Designing a nanobody against ribosomal protein uL22

The target is uL22, a protein of the large ribosomal subunit, from Spirochaetota.

Target sequence: MEAKKGYKAFAKNLPMSPFKIRPIADNIRRKPYSEAIAILENLPNKGAKFLKKVIQSAAANALNQNNMLDEDSLYIKELMVDGGPIQKRMWPRSRGRADRLLKRSSHISVVVEEIGAGE

Starting nanobody: QVQLQESGGGLVQAGGSLRLSCVASGRDLSELLNVWFRQAPGKERKFVAAIWNSWIRYAESVKGRFTISRDNAKNTVHLQMNSLKPEDTAVYYCHSFDLDTSEQYWGKGTQVTVSS

Structure prediction before any mutation:
Amino acid sequence: MEAKKGYKAFAKNLPMSPFKIRPIADNIRRKPYSEAIAILENLPNKGAKFLKKVIQSAAANALNQNNMLDEDSLYIKELMVDGGPIQKRMWPRSRGRADRLLKRSSHISVVVEEIGAGE
Amino acid sequence: QVQLQESGGGLVQAGGSLRLSCVASGRDLSELLNVWFRQAPGKERKFVAAIWNSWIRYAESVKGRFTISRDNAKNTVHLQMNSLKPEDTAVYYCHSFDLDTSEQYWGKGTQVTVSS
């Protein structure tokens, strides 16, 4: 039987620049799941909260697919923070408000994997 | 070339204790995630315990009975197994994982048999 490579989760169109999220992601990539969560819980910023939620979703997906899985046997195999759409202008049919903001967005994708999987 | 060698397995009666050791050569275990897995006959390999820096975790089925530790001077990871039960019967594998490079190292396993 082929081993499952990993368990995934995604968050799209998060209202935060990828430049603010990536340094946090770099600090937790490739770490054991529970250590990554502990690191994020000690950070008082919005980017850490977004990362925590996506990583927890991946772990929940793992438990849903394999209820015998031990959560402490997971690590962050992949963690990607990509740029999403940038809002540069308002369309003319807006309600006449001239509230124009440059809004960067982010996509977060994560793969958690069981330690020792595949071999 | 990195090699892991388990020892300390054997036959023990329920309620007894065993101490497993995993000695490494070719790499410093203090730089790695060190894990004990076990595999019972006809079952999938399961996580038992892990140690990485100050991070230590146990499977729920062994909490309070097993203790993982590392002796850096001897490049050895130990698993102290107390209050053994027949369901602990398995081949126990030492596993080391480089979290930065994804390199994996496995020992050949040591048999633990707990009789009732």
């Amino acid at each position: 039987m082929e081993a499952k490579k990993g368990y995934k989760a995604f968050a799209k169109n998060l209202p935060m620049s990828p430049f603010k999220i990536r340094p946090i992601a770099d600090n937790i990539r490739r770490k054991p799941y529970s250590e990554a969560i502990a690191i994020l819980e000690n950070l008082p910023n919005k980017g850490a909260k977004f990362l925590k939620k996506v990583i927890q979703s991946a772990a929940a997906n793992a438990l849903n697919q394999n209820n015998m899985l031990d959560e402490d046997s997971l690590y962050i195999k992949e963690l990607m923070v990509d740029g999403g759409p940038i809002q540069k202008r308002m369309w003319p049919r807006s309600r006449g408000r001239a509230d124009r903001l440059l809004k960067r967005s982010s996509h977060i994708s994560v793969v958690v994997e069981e330690i020792g999987a595949g071999e | 070339q990195v090699q892991l060698q388990e020892s300390g397995g054997g036959l023990v009666q329920a309620g007894g204790s065993l101490r497993l050791s995993c000695v490494a050569s070719g790499r410093d275990l203090s730089e790695l995630l060190n894990v004990w897995f076990r595999q019972a006959p006809g079952k999938e390999r399961k996580f038992v315990a892990a140690i990485w820096n100050s991070w230590i975790r146990y499977a729920e089925s062994v909490k309070g009975r097993f203790t993982i530790s590392r002796d850096n001077a001897k490049n050895t990871v130990h698993l102290q197994m107390n209050s053994l039960k027949p369901e602990d019967t398995a081949v126990y594998y030492c596993h080391s994982f480089d979290l930065d490079t994804s390199e994996q190292y496995w020992g050949k396993g040591t048999q633990v048999t707990v009789s009732s």

The site on the target includes the loop residues R30, K31 and P32, the helical S34 and E35, a stretch from D70 to Y75, and the tail from I115 to E119. Numbering runs sequentially along each chain, with no antibody scheme. All complexes here are computer models, so structures and binding outcomes alike are predictions, not measurements. Each trial mutates the running best and is compared with it.

What does T101→V, in the binder's CDR3, do to the starting design? Predicted affinity falls. T101 has no stable contact with the target, and the valine variant cannot be placed reliably, so contacts do not explain the loss. The starting design remains the running best.

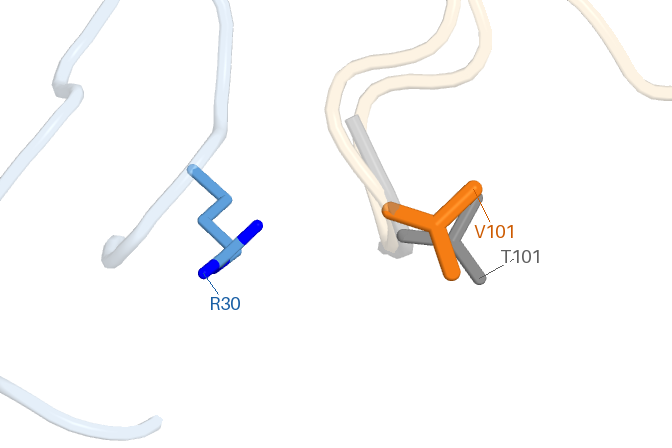
T101→V beside the target's R30, with the old side chain in gray, the new one in orange and the target in blue. In every panel, a dashed line is a polar contact in that particular model; some don't hold up in repeat predictions, and the text doesn't count them.

How does W52→E, in CDR2, fare? It is predicted to be damaging and is dropped. The tryptophan lies against the target's K31, P32 and E35, whereas the variant has no dependable docked structure. Glutamate gives up a broad ring and could put a negative charge near E35, and either change might be costly.

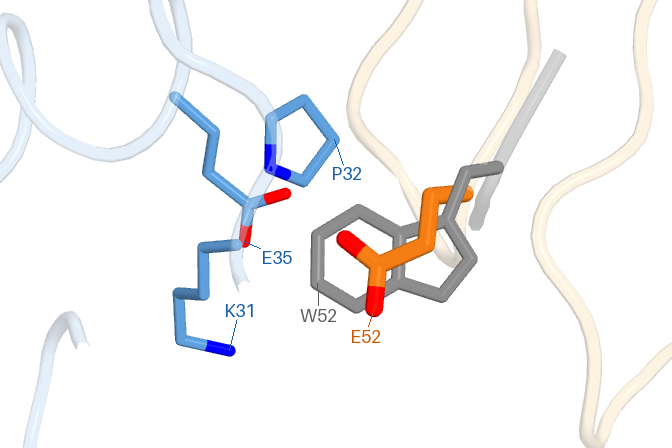
W52→E with the target's K31, P32 and E35.

What follows from F97→L in CDR3? The variant is predicted to bind better and becomes the running best. Leucine rests on the target's Y75, as phenylalanine did, although the backbone of the binder's L99 loses its hydrogen bond to the target's R30. The contacts give no clear reason for the gain, but this position evidently does not need an aromatic ring.

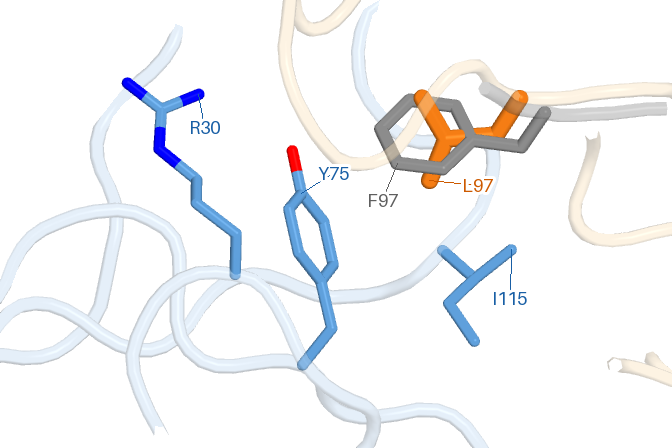
F97→L with the target's R30, Y75 and I115.

What is the effect of D100→Q, further along CDR3? Predicted affinity rises, and the mutation is carried forward. Aspartate only grazes the target's R30, despite their opposite charges, while the longer, neutral glutamine lies against it. The binder's L99 also regains its backbone hydrogen bond to R30, its L97 reaches the target's I115, and its F47 meets the target's D72. Reach seems to matter more here than charge.

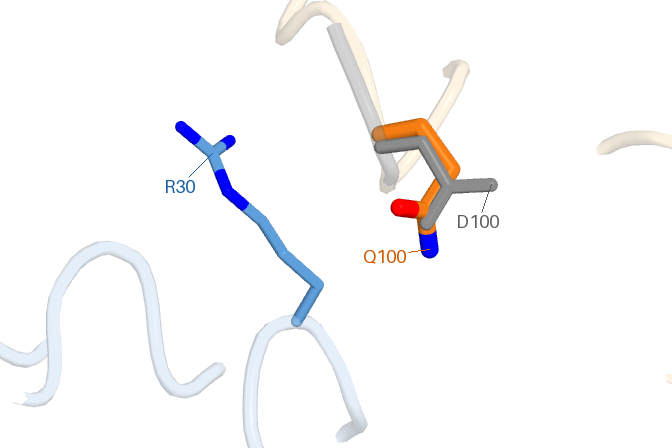
D100→Q with the target's R30.

How does the binder respond to T101→P in CDR3? The mutation is predicted to be severely damaging and is discarded. Threonine only brushes the target's R30, and the proline variant yields no trustworthy complex. Proline restricts the backbone and lacks an amide hydrogen, so it may distort the loop that presents the binder's L99 and Q100.

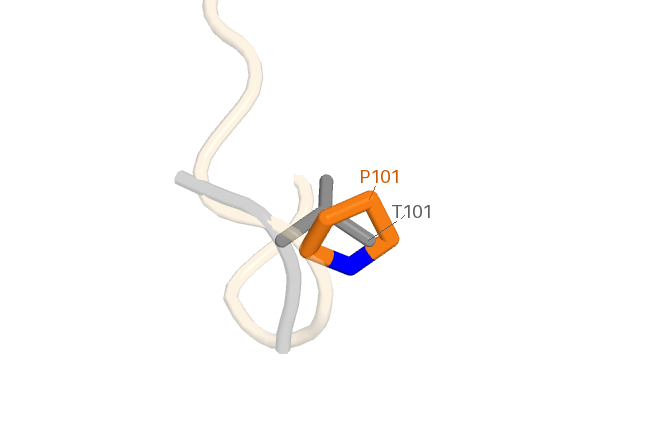
T101→P, with no target residue near enough to be drawn.

What happens when L33→I in CDR1 is paired with T101→V in CDR3? Predicted affinity falls sharply, and neither is kept. Leucine sits against the target's I115, but isoleucine, branched closer to the backbone, only skims I115 and P32. Valine stays as marginal to the target's R30 as threonine was, and the binder's Q100 trades its packing on R30 for a backbone hydrogen bond. The loss cannot be assigned to either mutation alone.

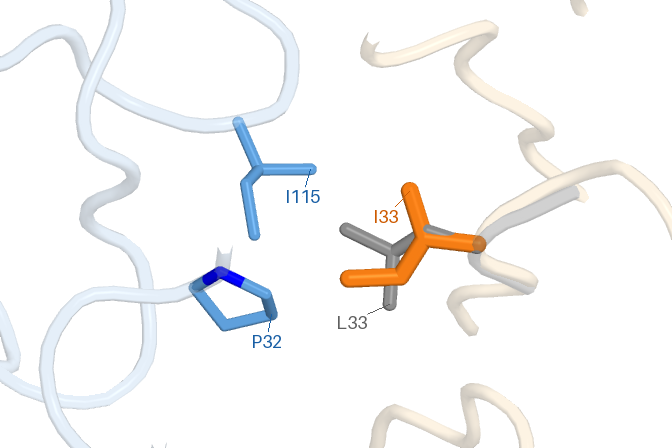
L33→I with the target's P32 and I115.

What comes of L99→R together with Q100→F, both in CDR3? The pair is predicted to bind far worse and is dropped. L99 normally lies on the target's P32 and Y75, with Q100 against R30, but the variant has no reliable placement. Arginine could bring a positive charge to a nonpolar patch near the target's R30 and K31, and phenylalanine might crowd the loop, though their effects are not separated.

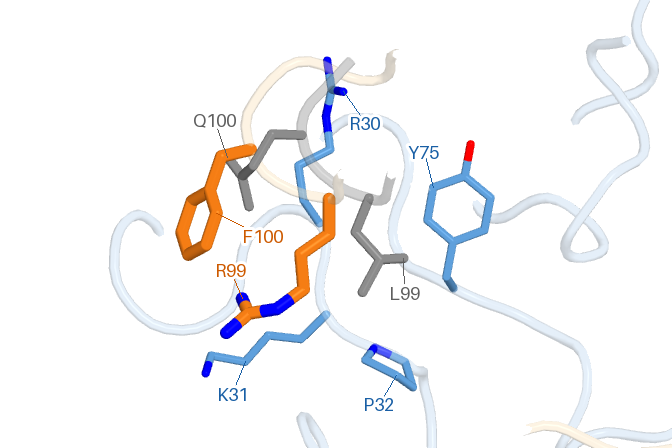
L99→R and Q100→F with the target's R30, K31, P32 and Y75.

What does T101→V do alone, in a binder that now carries L97 and Q100? It is predicted to be tolerated, with about the same affinity, and the running best keeps its threonine. Both side chains make only glancing contact with the target's R30. The same mutation was unfavorable in the starting design, so its effect appears to depend on the surrounding residues.

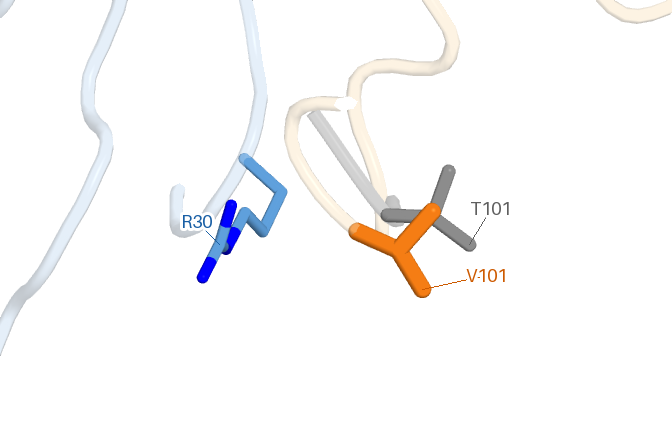
T101→V with the target's R30.

How does L33→I in CDR1 fare alongside A59→T in CDR2? The combination is predicted to be advantageous, and both mutations join the running best. Alanine scarcely reaches the target's D70, whereas threonine has a hydroxyl and hydrogen-bonds to it. Isoleucine again only skims the target's P32 and I115, and the binder's Q104 stops packing on the target's G116. The new hydrogen bond is a plausible source of the gain, but A59→T is not tested alone.

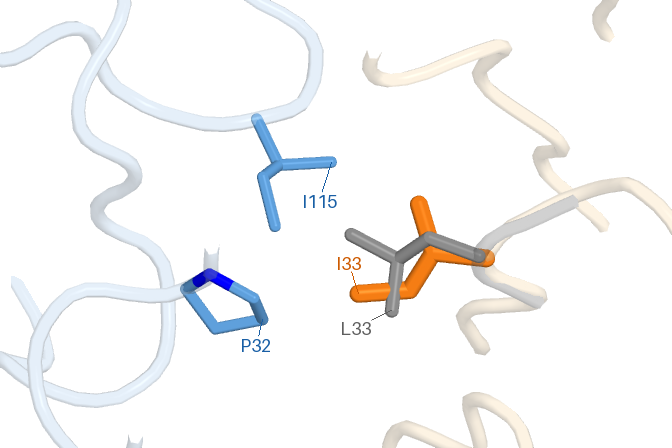
L33→I with the target's P32 and I115.

What results from W52→F with R57→T, both in CDR2? Predicted affinity falls steeply, and the running best stands. The smaller ring at 52 keeps the target's P32 but loses K31. Threonine at 57 still lies against the target's D72 and now hydrogen-bonds to it, but gives up arginine's bond to S34. Both side chains shrink, and either lost contact could contribute.

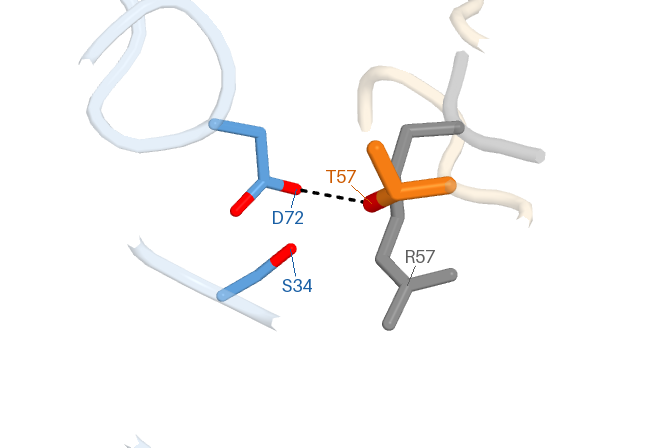
R57→T with the target's S34 and D72.

How do W55→Y in CDR2 and L97→V in CDR3 perform together? They are predicted to be highly damaging and are set aside. W55 covers the target's P32 and E35 and hydrogen-bonds to S34, while L97 spans Y75 and I115. The variant cannot be docked with confidence. Tyrosine may not reproduce the indole's shape and hydrogen bond, and valine may be too short, but their shares of the loss are unknown.

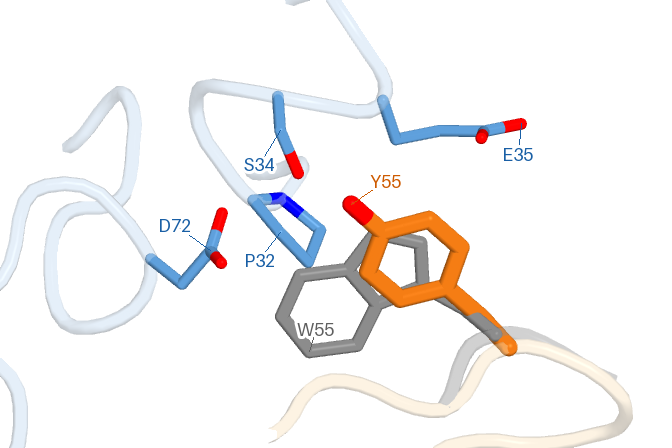
W55→Y, laid onto the earlier design's pose, with the target's P32, S34, E35 and D72.

What does L99→Q do in CDR3? The variant is predicted to bind much worse and is not kept. Glutamine retains the backbone hydrogen bond to the target's R30 and lies against R30 and Y75, but leaves P32. The binder's S102 also loses its hydrogen bonds to R30 and Y75. Closer packing by the binder's I33 and Q104 does not compensate, which suggests that the patch between P32 and Y75 suits a nonpolar side chain.

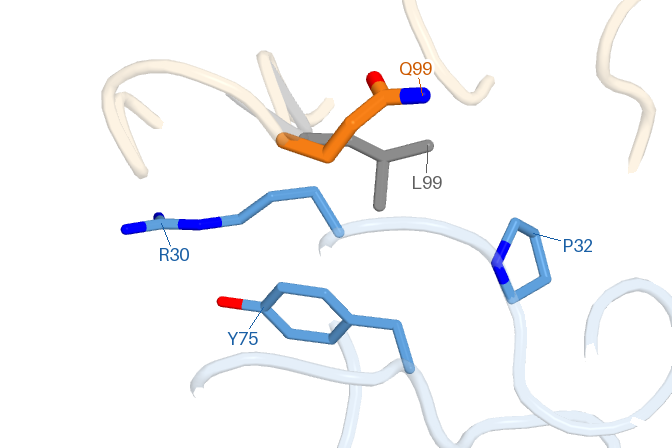
L99→Q with the target's R30, P32 and Y75.

What is the outcome of I33→M in CDR1? Predicted affinity falls, so isoleucine stays. Methionine presses on the target's P32 and I115, which isoleucine only brushes, and the binder's Q100 gains a backbone hydrogen bond to the target's R30. These added contacts do not explain the result, and they show that more contact need not mean a better design.

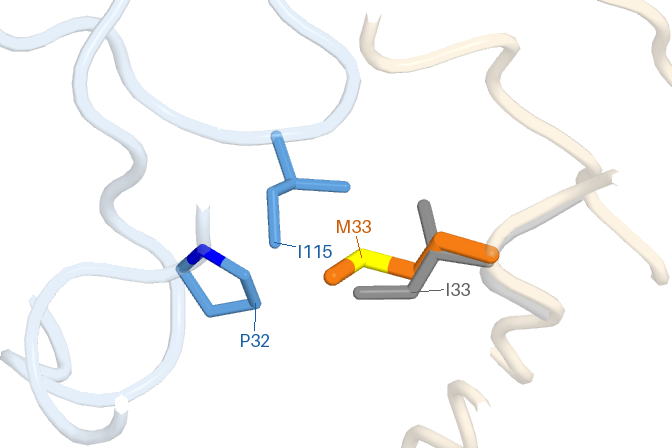
I33→M with the target's P32 and I115.

How does H95→Y, at the base of CDR3, turn out? It is predicted to be damaging and is dropped. Histidine rests on the target's G116, while tyrosine adds packing on I115 and a hydrogen bond to the G116 backbone. However, the binder's Q104 loses its bond to the backbone of the target's A117, and its F47 parts from the target's D72. The larger ring may shift how the binder sits on the tail.

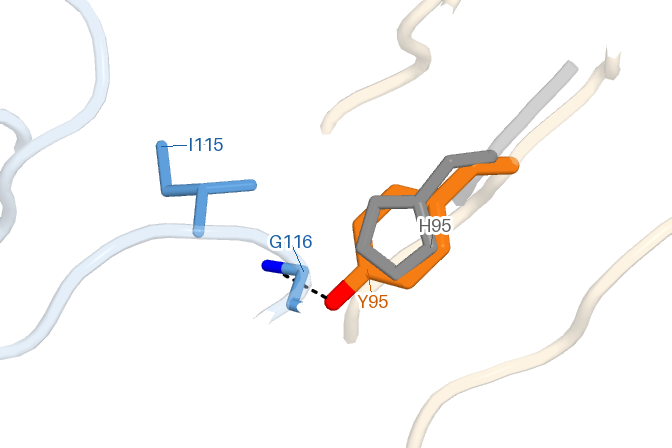
H95→Y with the target's I115 and G116.

What does W52→R do in CDR2? The variant is predicted to bind worse, and tryptophan is retained. Arginine keeps the target's P32 and forms a salt bridge with E35, but loses K31, and the binder's S102 no longer hydrogen-bonds to the target's Y75. Since glutamate is also unfavorable here, a broad ring seems to serve better than a charge of either sign.

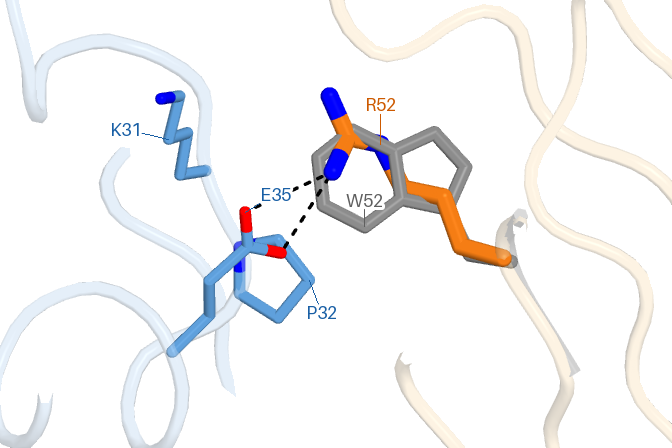
W52→R with the target's K31, P32 and E35.

What follows from Y58→F in CDR2 combined with L99→W in CDR3? Predicted affinity falls heavily, and the running best is unchanged. Y58 makes only slight contact with the target's D72, whereas L99 is seated on P32 and Y75. No dependable complex emerges for the variant. Tryptophan may be too bulky for leucine's place, though the missing hydroxyl at 58 could also matter.

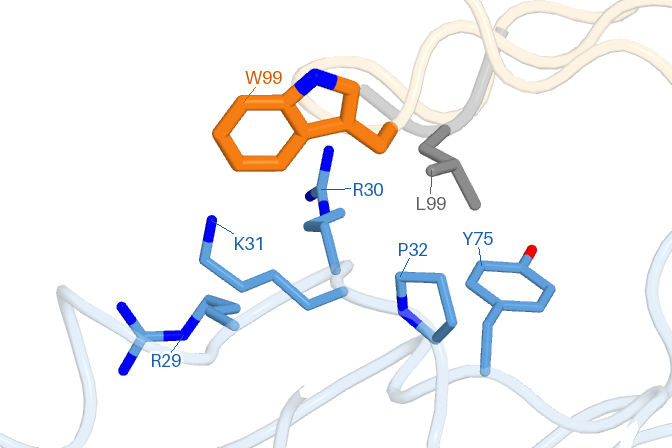
L99→W with the target's R29, R30, K31, P32 and Y75.

The best design overall carries L33→I, A59→T, F97→L and D100→Q. It is predicted to bind far better than the starting nanobody, and its modeled interface is moderately confident.

Final nanobody: QVQLQESGGGLVQAGGSLRLSCVASGRDLSELINVWFRQAPGKERKFVAAIWNSWIRYTESVKGRFTISRDNAKNTVHLQMNSLKPEDTAVYYCHSLDLQTSEQYWGKGTQVTVSS

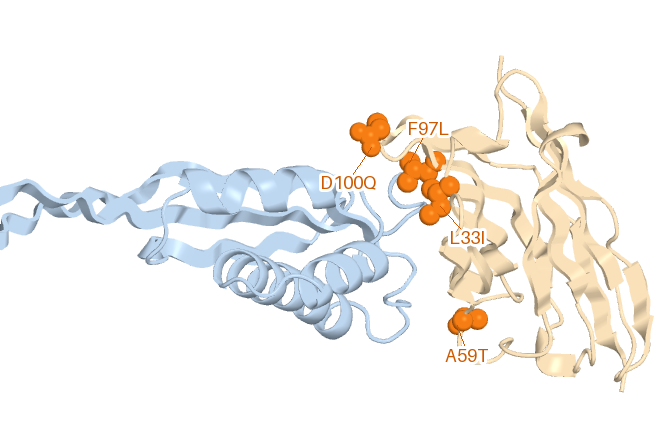
The final complex, with the target in pale blue, the binder in pale orange and the side chains that differ from the start as orange spheres.

Against this target, the predictions favor medium-sized nonpolar side chains around Y75: the binder's L97 reaching toward I115, and its L99 toward P32. They favor neutral polar neighbors for the target's R30, with the binder's Q100 lying against it and S102 hydrogen-bonding to both R30 and Y75. In CDR2, they favor tryptophan at 52 over the target's K31 and P32. They also support keeping W55 and R57, which hydrogen-bond to the target's S34, and T59, which bonds to D70, although these positions were changed only in pairs. The binder's F47 covers the target's D70, D72 and S73, while its F37, R45, H95, Q104 and W106 hold the tail.

The predictions argue against a charge at binder position 52, glutamine at 99, proline at 101, methionine at 33 and tyrosine at 95. Paired mutations also cast doubt on arginine or tryptophan at 99. A new salt bridge or extra packing is not enough in these models, especially when it displaces contacts the binder already makes.